# Designing an antibody Fv against a Xanthomonas CdiI protein

The target is a CdiI immunity protein domain-containing protein from Xanthomonas.

Target sequence: METMITVKQAYVAMFEYWAGVYKRTGSGEIGSALSELSLLEDGSSADPAAIEDWLEIVEKVVRGDGDANMKFID

Starting Fv, numbered sequentially along each chain: VH: QVQLQESGGGLVNLGGSMTLSCVASGFTFSPYYMSWVRQTPEKTLELVAAIRPGSGRAYYPDTLKGRVTISRDNAKKTLYLQMSSLNFEDTALYYCARDEYGTPYLLYWGQGTTVTVSS VL: DIELTQSPPSLPVSLGDQVSISCRSSQSVDNEFNKNNLHWYLQKPGQSPKLVIYKASNRASGVPDRFSGSGSGTDFTLKISRVAAEDLGLYFCSQFRRGLYTFGSGTKLEIK

This is the structural model for those sequences.
């Protein structure tokens, strides 16, 4: 059986992954990113463009154009 | 109290360039999504550019890409707009506007600065 | 590419009339996170636009209860139950997608 999640559940999973990294490292850059990504009570993101950028990326991935393969750089 | 003050408008020649500024006061500037919106002589409202607070990613309508740049200086609480290759259709009243935190609507607008493109 | 079509473009009224302004979106304004992210602005002569209704039906701070908004998906309506002189001006609907606002073409509310 495949596990299926909603687009919003995927957003929260992404947030929780980086929240864990922030907790372990204290990185100010990760902390700032999490602040922008945080969802408010009405379902909006603190930075309103964060959700919009996420949805663009979801569309890209769904049509097969996403890429997380390792890349070697000289 | 929130205030946005645009400046830098005036007469510019066809094919020229302009830089507009918007100085913000009365709020913490850095966490807000910011936009430039223009109003044509026909009273049509058009988004010119927008910019995220943290990453600085900018957004432009396709019709303006390549000749418009939005930027911000969080330390100076200032939003900028640079346009090049100006044409008559760029004649407008240019507003600086701030989103409400978390909700995508423009709650605060400046008074605008007028740009007139002439030959 | 979302287009917002407002009707009517001009709306002559007498003070005290009840009026409705329509905004139709070429696509649903909804997404997986937000519903009804359509907003209404009023621009009085010589002034900047000011928010009247946000998220289809919520009045902005200081907006009288004679203003109401309704609709969902693609069809939205702004109603003014008894038009006052301070309600005259140019009304715009707007939405936000892909980091960009788009605006309707405008509806001018004016005295007959």
């Amino acid at each position: 059986m495949e596990t299926m999640i909603t687009v919003k559940q995927a957003y929260v999973a992404m947030f929780e992954y980086w929240a864990g990294v922030y907790k372990r490292t204290g990185s100010g850059e990760i902390g700032s990113a999490l602040s922008e990504l945080s969802l408010l009570e009405d379902g909006s993101s603190a930075d309103p463009a964060a959700i919009e950028d996420w949805l663009e990326i979801v569309e890209k991935v769904v049509r097969g154009d996403g890429d997380a393969n390792m890349k070697f750089i000289d | 109290q929130v205030q946005l003050q645009e400046s830098g408008g005036g007469l510019v020649n066809l094919g020229g360039s302009m830089t507009l500024s918007c100085v913000a006061s009365g709020f913490t500037f850095s966490p807000y999504y910011m936009s430039w919106v223009r109003q044509t002589p026909e009273k049509t409202l058009e988004l010119v550019a927008a910019i995220r607070p943290g990453s600085g990613r900018a957004y432009y309508p396709d019709t303006l890409k390549g000749r418009v740049t939005i930027s911000r200086d969080n330390a100076k609480k200032t939003l900028y707009l640079q346009m090049s290759s100006l044409n008559f259709e760029d004649t407008a009243l240019y507003y600086c506007a701030r989103d409400e935190y978390g909700t995508p609507y423009l709650l605060y607008w400046g008074q605008g600065t007028t740009v007139t493109v002439s030959s | 590419d979302i287009e917002l079509t407002q009707s009517p473009p001009s709306l002559p009224v007498s003070l005290g009339d009840q009026v409705s302004i329509s905004c139709r979106s070429s696509q649903s304004v909804d997404n997986e996170f937000n519903k009804n992210n359509l907003h209404w602005y009023l621009q009085k002569p010589g002034q900047s636009p000011k928010l009247v209704i946000y998220k289809a039906s919520n009045r902005a701070s200081g907006v009288p209860d004679r203003f109401s908004g309704s609709g969902s998906g693609t069809d939205f309506t702004l109603k003014i139950s008894r038009v006052a002189a301070e309600d005259l001006g140019l009304y715009f609907c707007s939405q936000f997608r892909r980091g960009l606002y788009t605006f309707g073409s405008g509806t001018k509310l004016e005295i007959k």

Every structure and binding outcome here is a computational prediction, and none has been measured in an experiment.

## The light-chain loops and CDR-H3

What do heavy Y101D, light F96D and light R98G do to the starting design?

Prediction: The mutant ranks far lower and cannot be placed reliably on the target. Originally, heavy Y101 rests against target A46, light F96 against target P48, A49 and E52, and light R98 forms a salt bridge with target E59. Trading rings for carboxylates and removing a positive charge probably suits this acidic surface poorly.

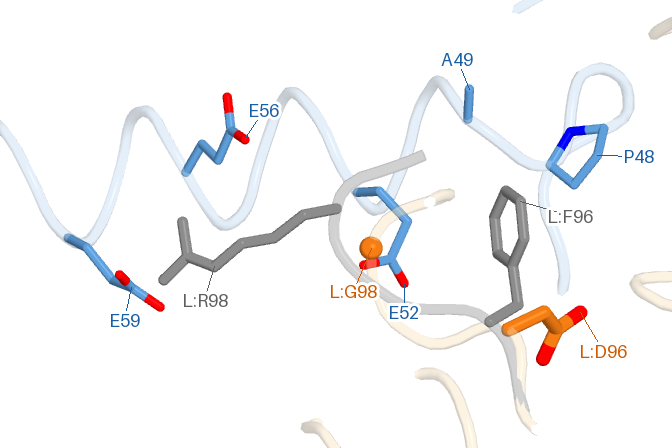
Light R98G and F96D are laid onto the starting pose near target P48, E52 and E59, with old side chains gray, new ones orange and target residues blue. Each close-up shows one of several predicted models, with close polar atoms joined by dashes; a bond that most other predictions lack is treated as absent in the text.

How does light E32P fare with light N34Y?

Prediction: The ranking hardly changes, so the starting design remains the current lead. Light P32 keeps the glutamate's contact with target V7 and adds L55. Light Y34 lies against target S44 and I51, which the asparagine only grazes, and hydrogen-bonds to E52. These extra contacts bring no clear gain.

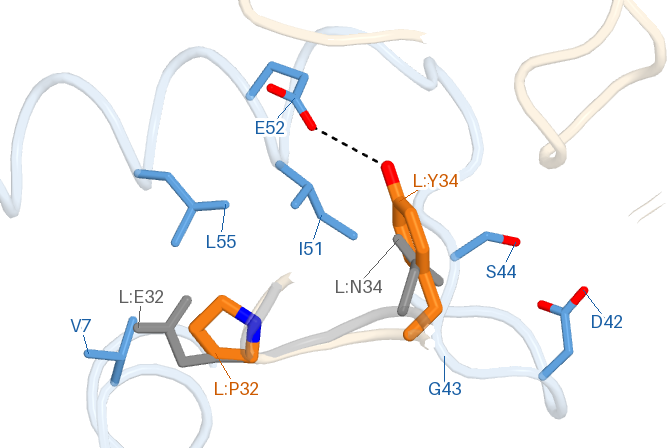
Light N34Y and E32P appear beside target V7, S44, I51, E52 and L55.

What if light E32P comes with heavy T103R and light G99R?

Prediction: This mutant is predicted to bind far more tightly and becomes the current lead. Heavy R103 turns a hydrogen bond with target D42 into a salt bridge. Where glycine only brushes target E52, light R99 lies along A49, E52 and D53 and pairs with the charges of D53 and E56. Light P32 again reaches target L55, while heavy R52 loses its bridge to target E36. Charge matching plausibly helps, though no replacement is tested alone.

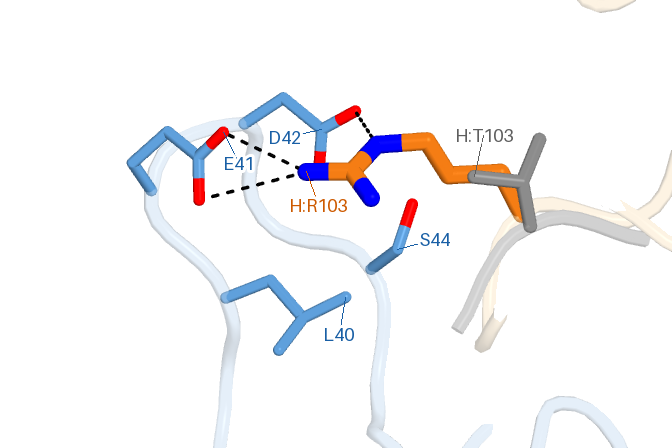
Heavy T103R is shown with target L40, E41, D42 and S44.

## CDR-H2 and its partner loops

What follows from heavy R52P, light F33I and light N34D?

Prediction: They rank far below the current lead, with no dependable bound structure. Proline cannot make the salt bridges from heavy R52 to target D47 and D53. Isoleucine may underfill the pocket that light F33 occupies among target K8, Y11, L39, I51, W54 and L55, and light D34 would put negative charge near target D42.

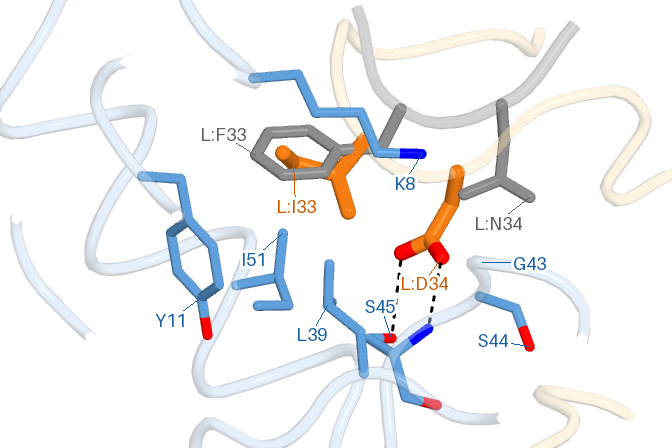
Light F33I and N34D are drawn with target Y11, L39, S44 and I51.

How do heavy P53I and light F96L compare with the current lead?

Prediction: The pair is predicted to weaken binding greatly, and its new contacts are uncertain. In the lead, heavy P53 sits against target D47, and light F96 against target P48 and E52. Both replacements stay nonpolar, so side-chain shape or proline's rigidity may matter.

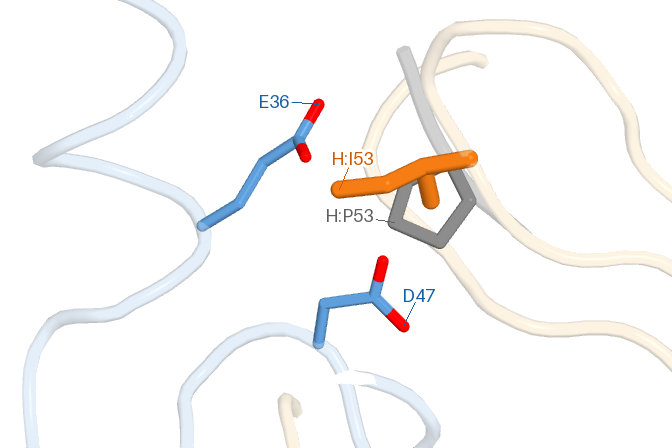
Heavy P53I is seen near target E36 and D47.

What about heavy R52S with heavy Y101K?

Prediction: Much weaker binding is expected, and no trustworthy pose emerges. Serine cannot reproduce the charge pairing of heavy R52 with target D47 and D53. Lysine brings a positive charge but gives up the ring that heavy Y101 sets against target L40 and A46.

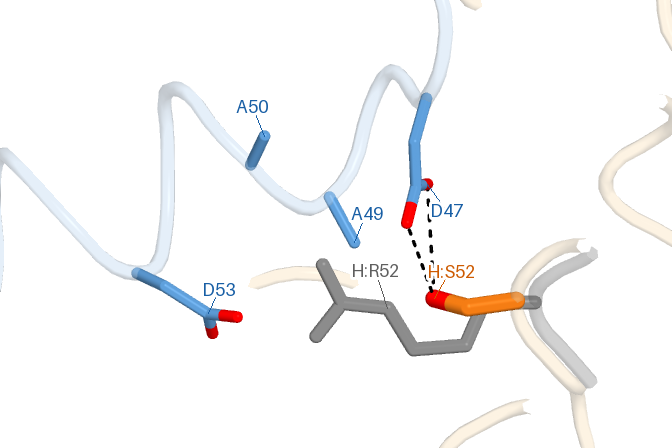
Heavy R52S appears with target D47, A49, A50 and D53.

Where do heavy Y59M and light R97N leave the design?

Prediction: It ranks lower. Heavy M59 loses the tyrosine's faint contact with target A49 and D53, while light residue 97 skims target E52 either way. The cost may be indirect: heavy Y33 and Y101 lose target A49 and A46 respectively, although light F96 gains target A49.

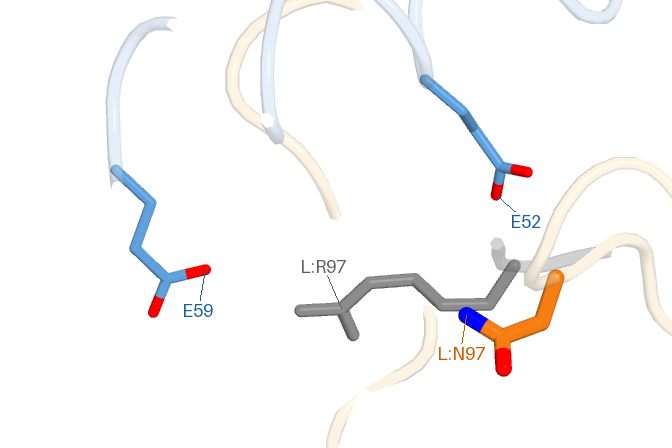
Light R97N is shown beside target E52 and E59.

## CDR-L1 and the heavy-chain loops

What happens when heavy L107A accompanies light N34Y?

Prediction: The mutant ranks higher, and both replacements join the current lead. Light Y34 turns glancing contacts into packing against target S44 and I51. Heavy residue 107 has no lasting target contact as leucine or alanine. The tyrosine's broad ring may help, but its earlier pairing brings no gain, so an indirect contribution from heavy A107 remains possible.

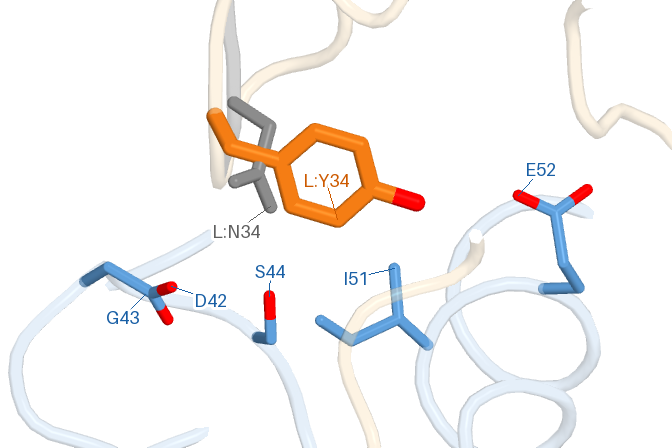
Light N34Y is drawn among target D42, G43, S44, I51 and E52.

What is the effect of heavy P53N and light P32I?

Prediction: Modelled binding is far weaker, with no reliable placement on the target. The lead holds heavy P53 against target D47 and light P32 against target V7 and L55. Removing both prolines may loosen the loops that present these contacts.

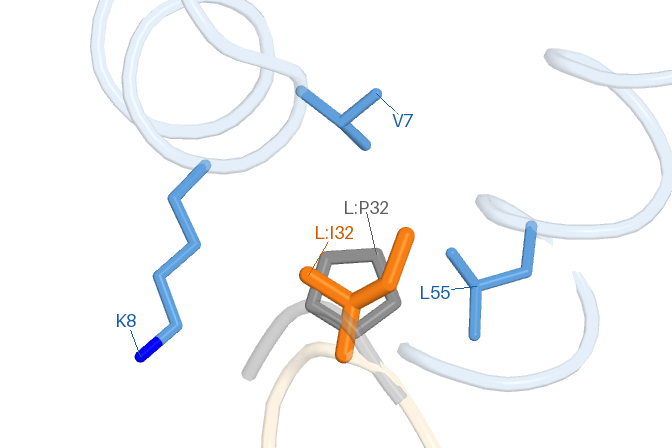
Light P32I appears near target V7, K8 and L55.

How do heavy G54K, heavy R103S and light Y34N fare together?

Prediction: The trio ranks far lower. Unlike glycine, heavy K54 hydrogen-bonds to target S32 and S35 and forms a salt bridge with E36. However, heavy S103 reduces the bridge with target D42 to a hydrogen bond, and light N34 exchanges packing on target S44 and I51 for hydrogen bonds to the D42 and G43 backbone. The losses seem to outweigh the gains.

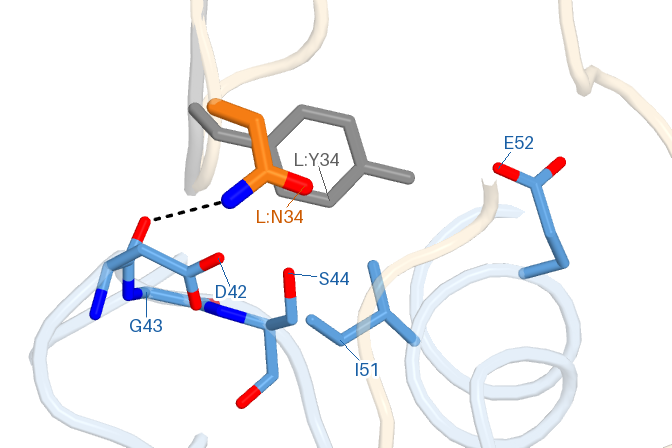
Light Y34N is shown with target D42, G43, S44 and I51.

And heavy G54K with heavy Y59H?

Prediction: These replacements are predicted to strengthen binding, and the mutant becomes the current lead. Heavy K54 hydrogen-bonds to target S35 and rests against E36, where glycine makes no steady contact. Heavy H59 loses the tyrosine's marginal contacts, while heavy Y33 regains target A49 and heavy R57 gains a salt bridge to target D53. Lysine's reach is a plausible cause, but the histidine may contribute.

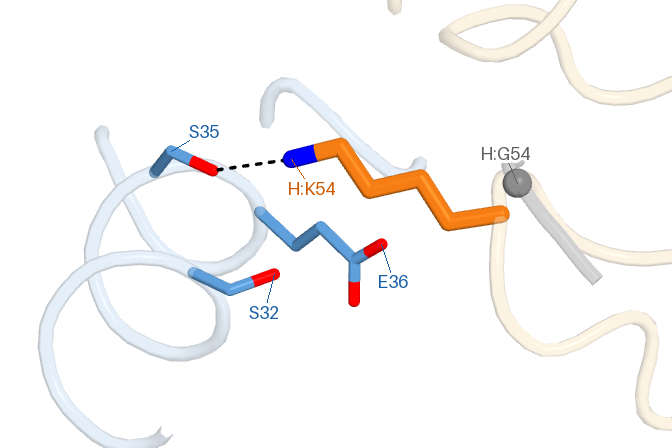
Heavy G54K is seen beside target S32, S35 and E36.

What do heavy R52N and heavy P104A change?

Prediction: The design ranks much lower. Heavy N52 offers a hydrogen bond to target D47 in place of salt bridges to D47 and D53. Heavy A104, like the proline, only grazes target P48. Lost charge pairing is the likelier cause, despite a new bridge from light R97 to target E52.

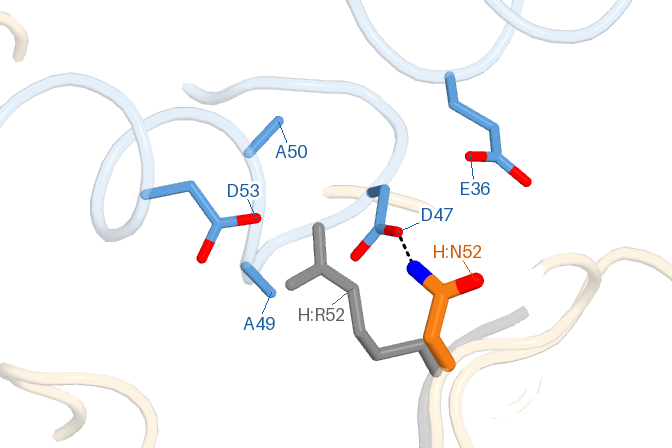
Heavy R52N is drawn with target D47, A49 and D53.

## Along the target helix around E52

How does light N31R behave alongside light P32I?

Prediction: The mutant is predicted to bind far more weakly. Light R31 keeps contact with target L55 and adds a salt bridge to E52, but light I32 loses target L55 and retains only V7. Light Y34 and R99 also lose some packing, suggesting that the added charge cannot offset a disturbed fit.

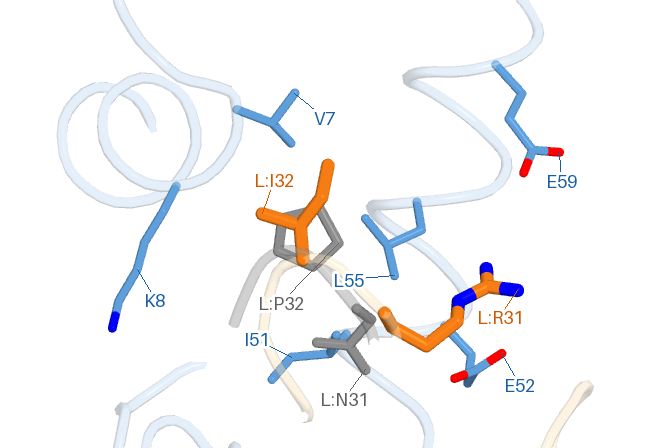
Light N31R and P32I appear with target V7, E52 and L55.

What comes of heavy P53R and light R98I?

Prediction: Together they rank far lower. Heavy R53 keeps the proline's contact with target D47 and adds A46, and the backbone of light residue 98 still hydrogen-bonds to target E52. Heavy K54 loses its packing against target E36, but the contacts do not explain so large a drop.

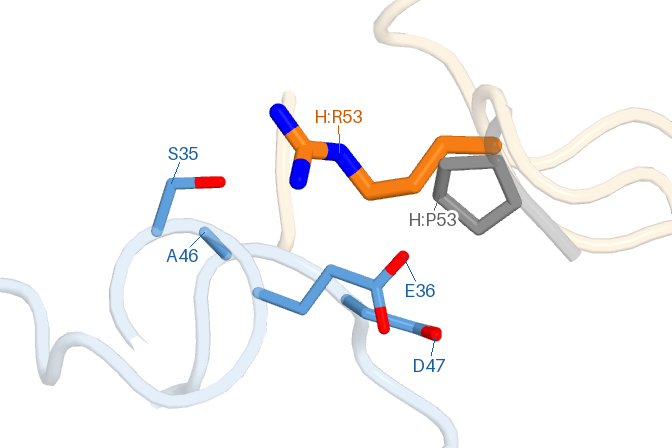
Heavy P53R is shown near target E36, A46 and D47.

Where does heavy P104S with light R99F rank?

Prediction: It ranks below the current lead. Light F99 covers target A49, E52, D53 and E56 but lacks arginine's salt bridges, suggesting that bulk cannot substitute for charge here. Heavy residue 104 still only brushes target P48, and heavy R103 loses its packing against target D42.

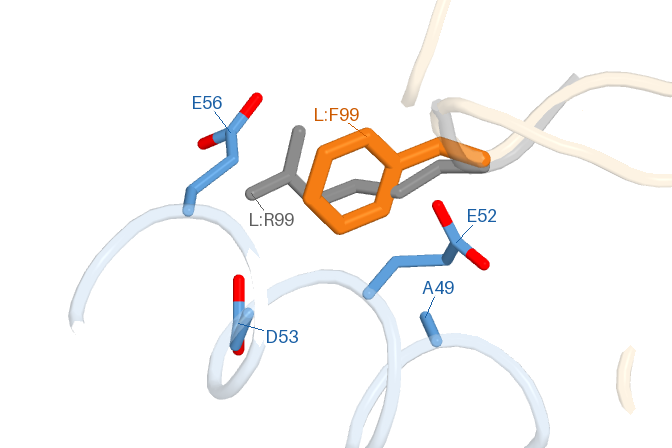
Light R99F is drawn beside target A49, E52, D53 and E56.

What if light F33M is combined with light F96R?

Prediction: The combination is predicted to weaken binding sharply. Light M33 picks up target V7 but loses the ring's contacts with L39 and W54. Light R96 stays against target P48, hydrogen-bonds to its backbone and pairs with E52. These polar gains apparently fail to make up for the missing rings.

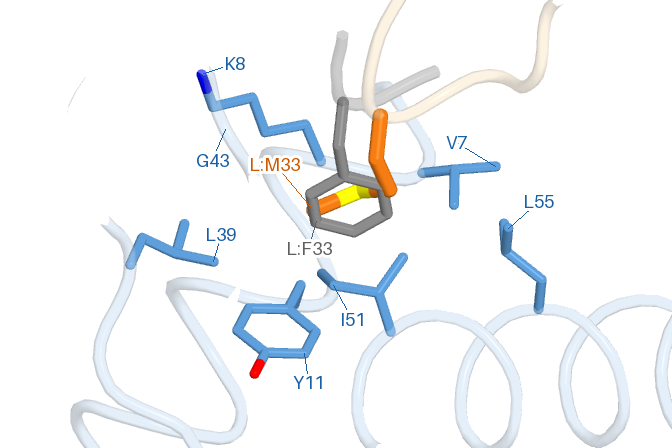
Light F33M appears among target V7, K8, Y11, L39, I51 and L55.

## The whole interface

The best design ranks far above the start and has a confidently predicted interface. It carries heavy G54K, Y59H, T103R and L107A, with light E32P, N34Y and G99R.

Final sequence: VH: QVQLQESGGGLVNLGGSMTLSCVASGFTFSPYYMSWVRQTPEKTLELVAAIRPKSGRAHYPDTLKGRVTISRDNAKKTLYLQMSSLNFEDTALYYCARDEYGRPYLAYWGQGTTVTVSS VL: DIELTQSPPSLPVSLGDQVSISCRSSQSVDNPFYKNNLHWYLQKPGQSPKLVIYKASNRASGVPDRFSGSGSGTDFTLKISRVAAEDLGLYFCSQFRRRLYTFGSGTKLEIK

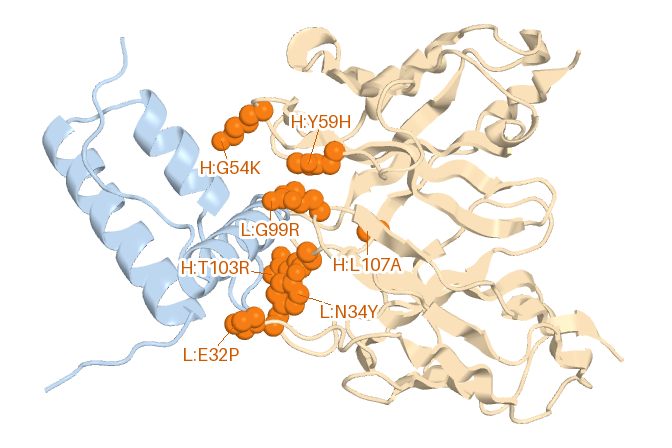
The final complex shows the target in pale blue and the binder in pale orange, with side chains changed from the start as orange spheres.

The predictions favor long, positive side chains aimed at the target's carboxylates: heavy R52 at target D47 and D53, heavy R57 at target D53, heavy R103 and light K55 at target D42, and light R99 at target D53 and E56. Heavy K54 extends the interface to target S35 and E36.

They also favor rings for packing: light F33 in the pocket around target Y11, L39 and W54, light Y34 on target S44 and I51, light F96 and heavy Y33 on target P48, and heavy Y101 on target L40 and A46. Prolines appear to suit heavy 53 and light 32.

Because the replacements come in groups, each preference is an inference. The predictions argue against adding acidic residues at this interface, shortening the bridging arginines, or giving up these rings and prolines, even for another positive charge.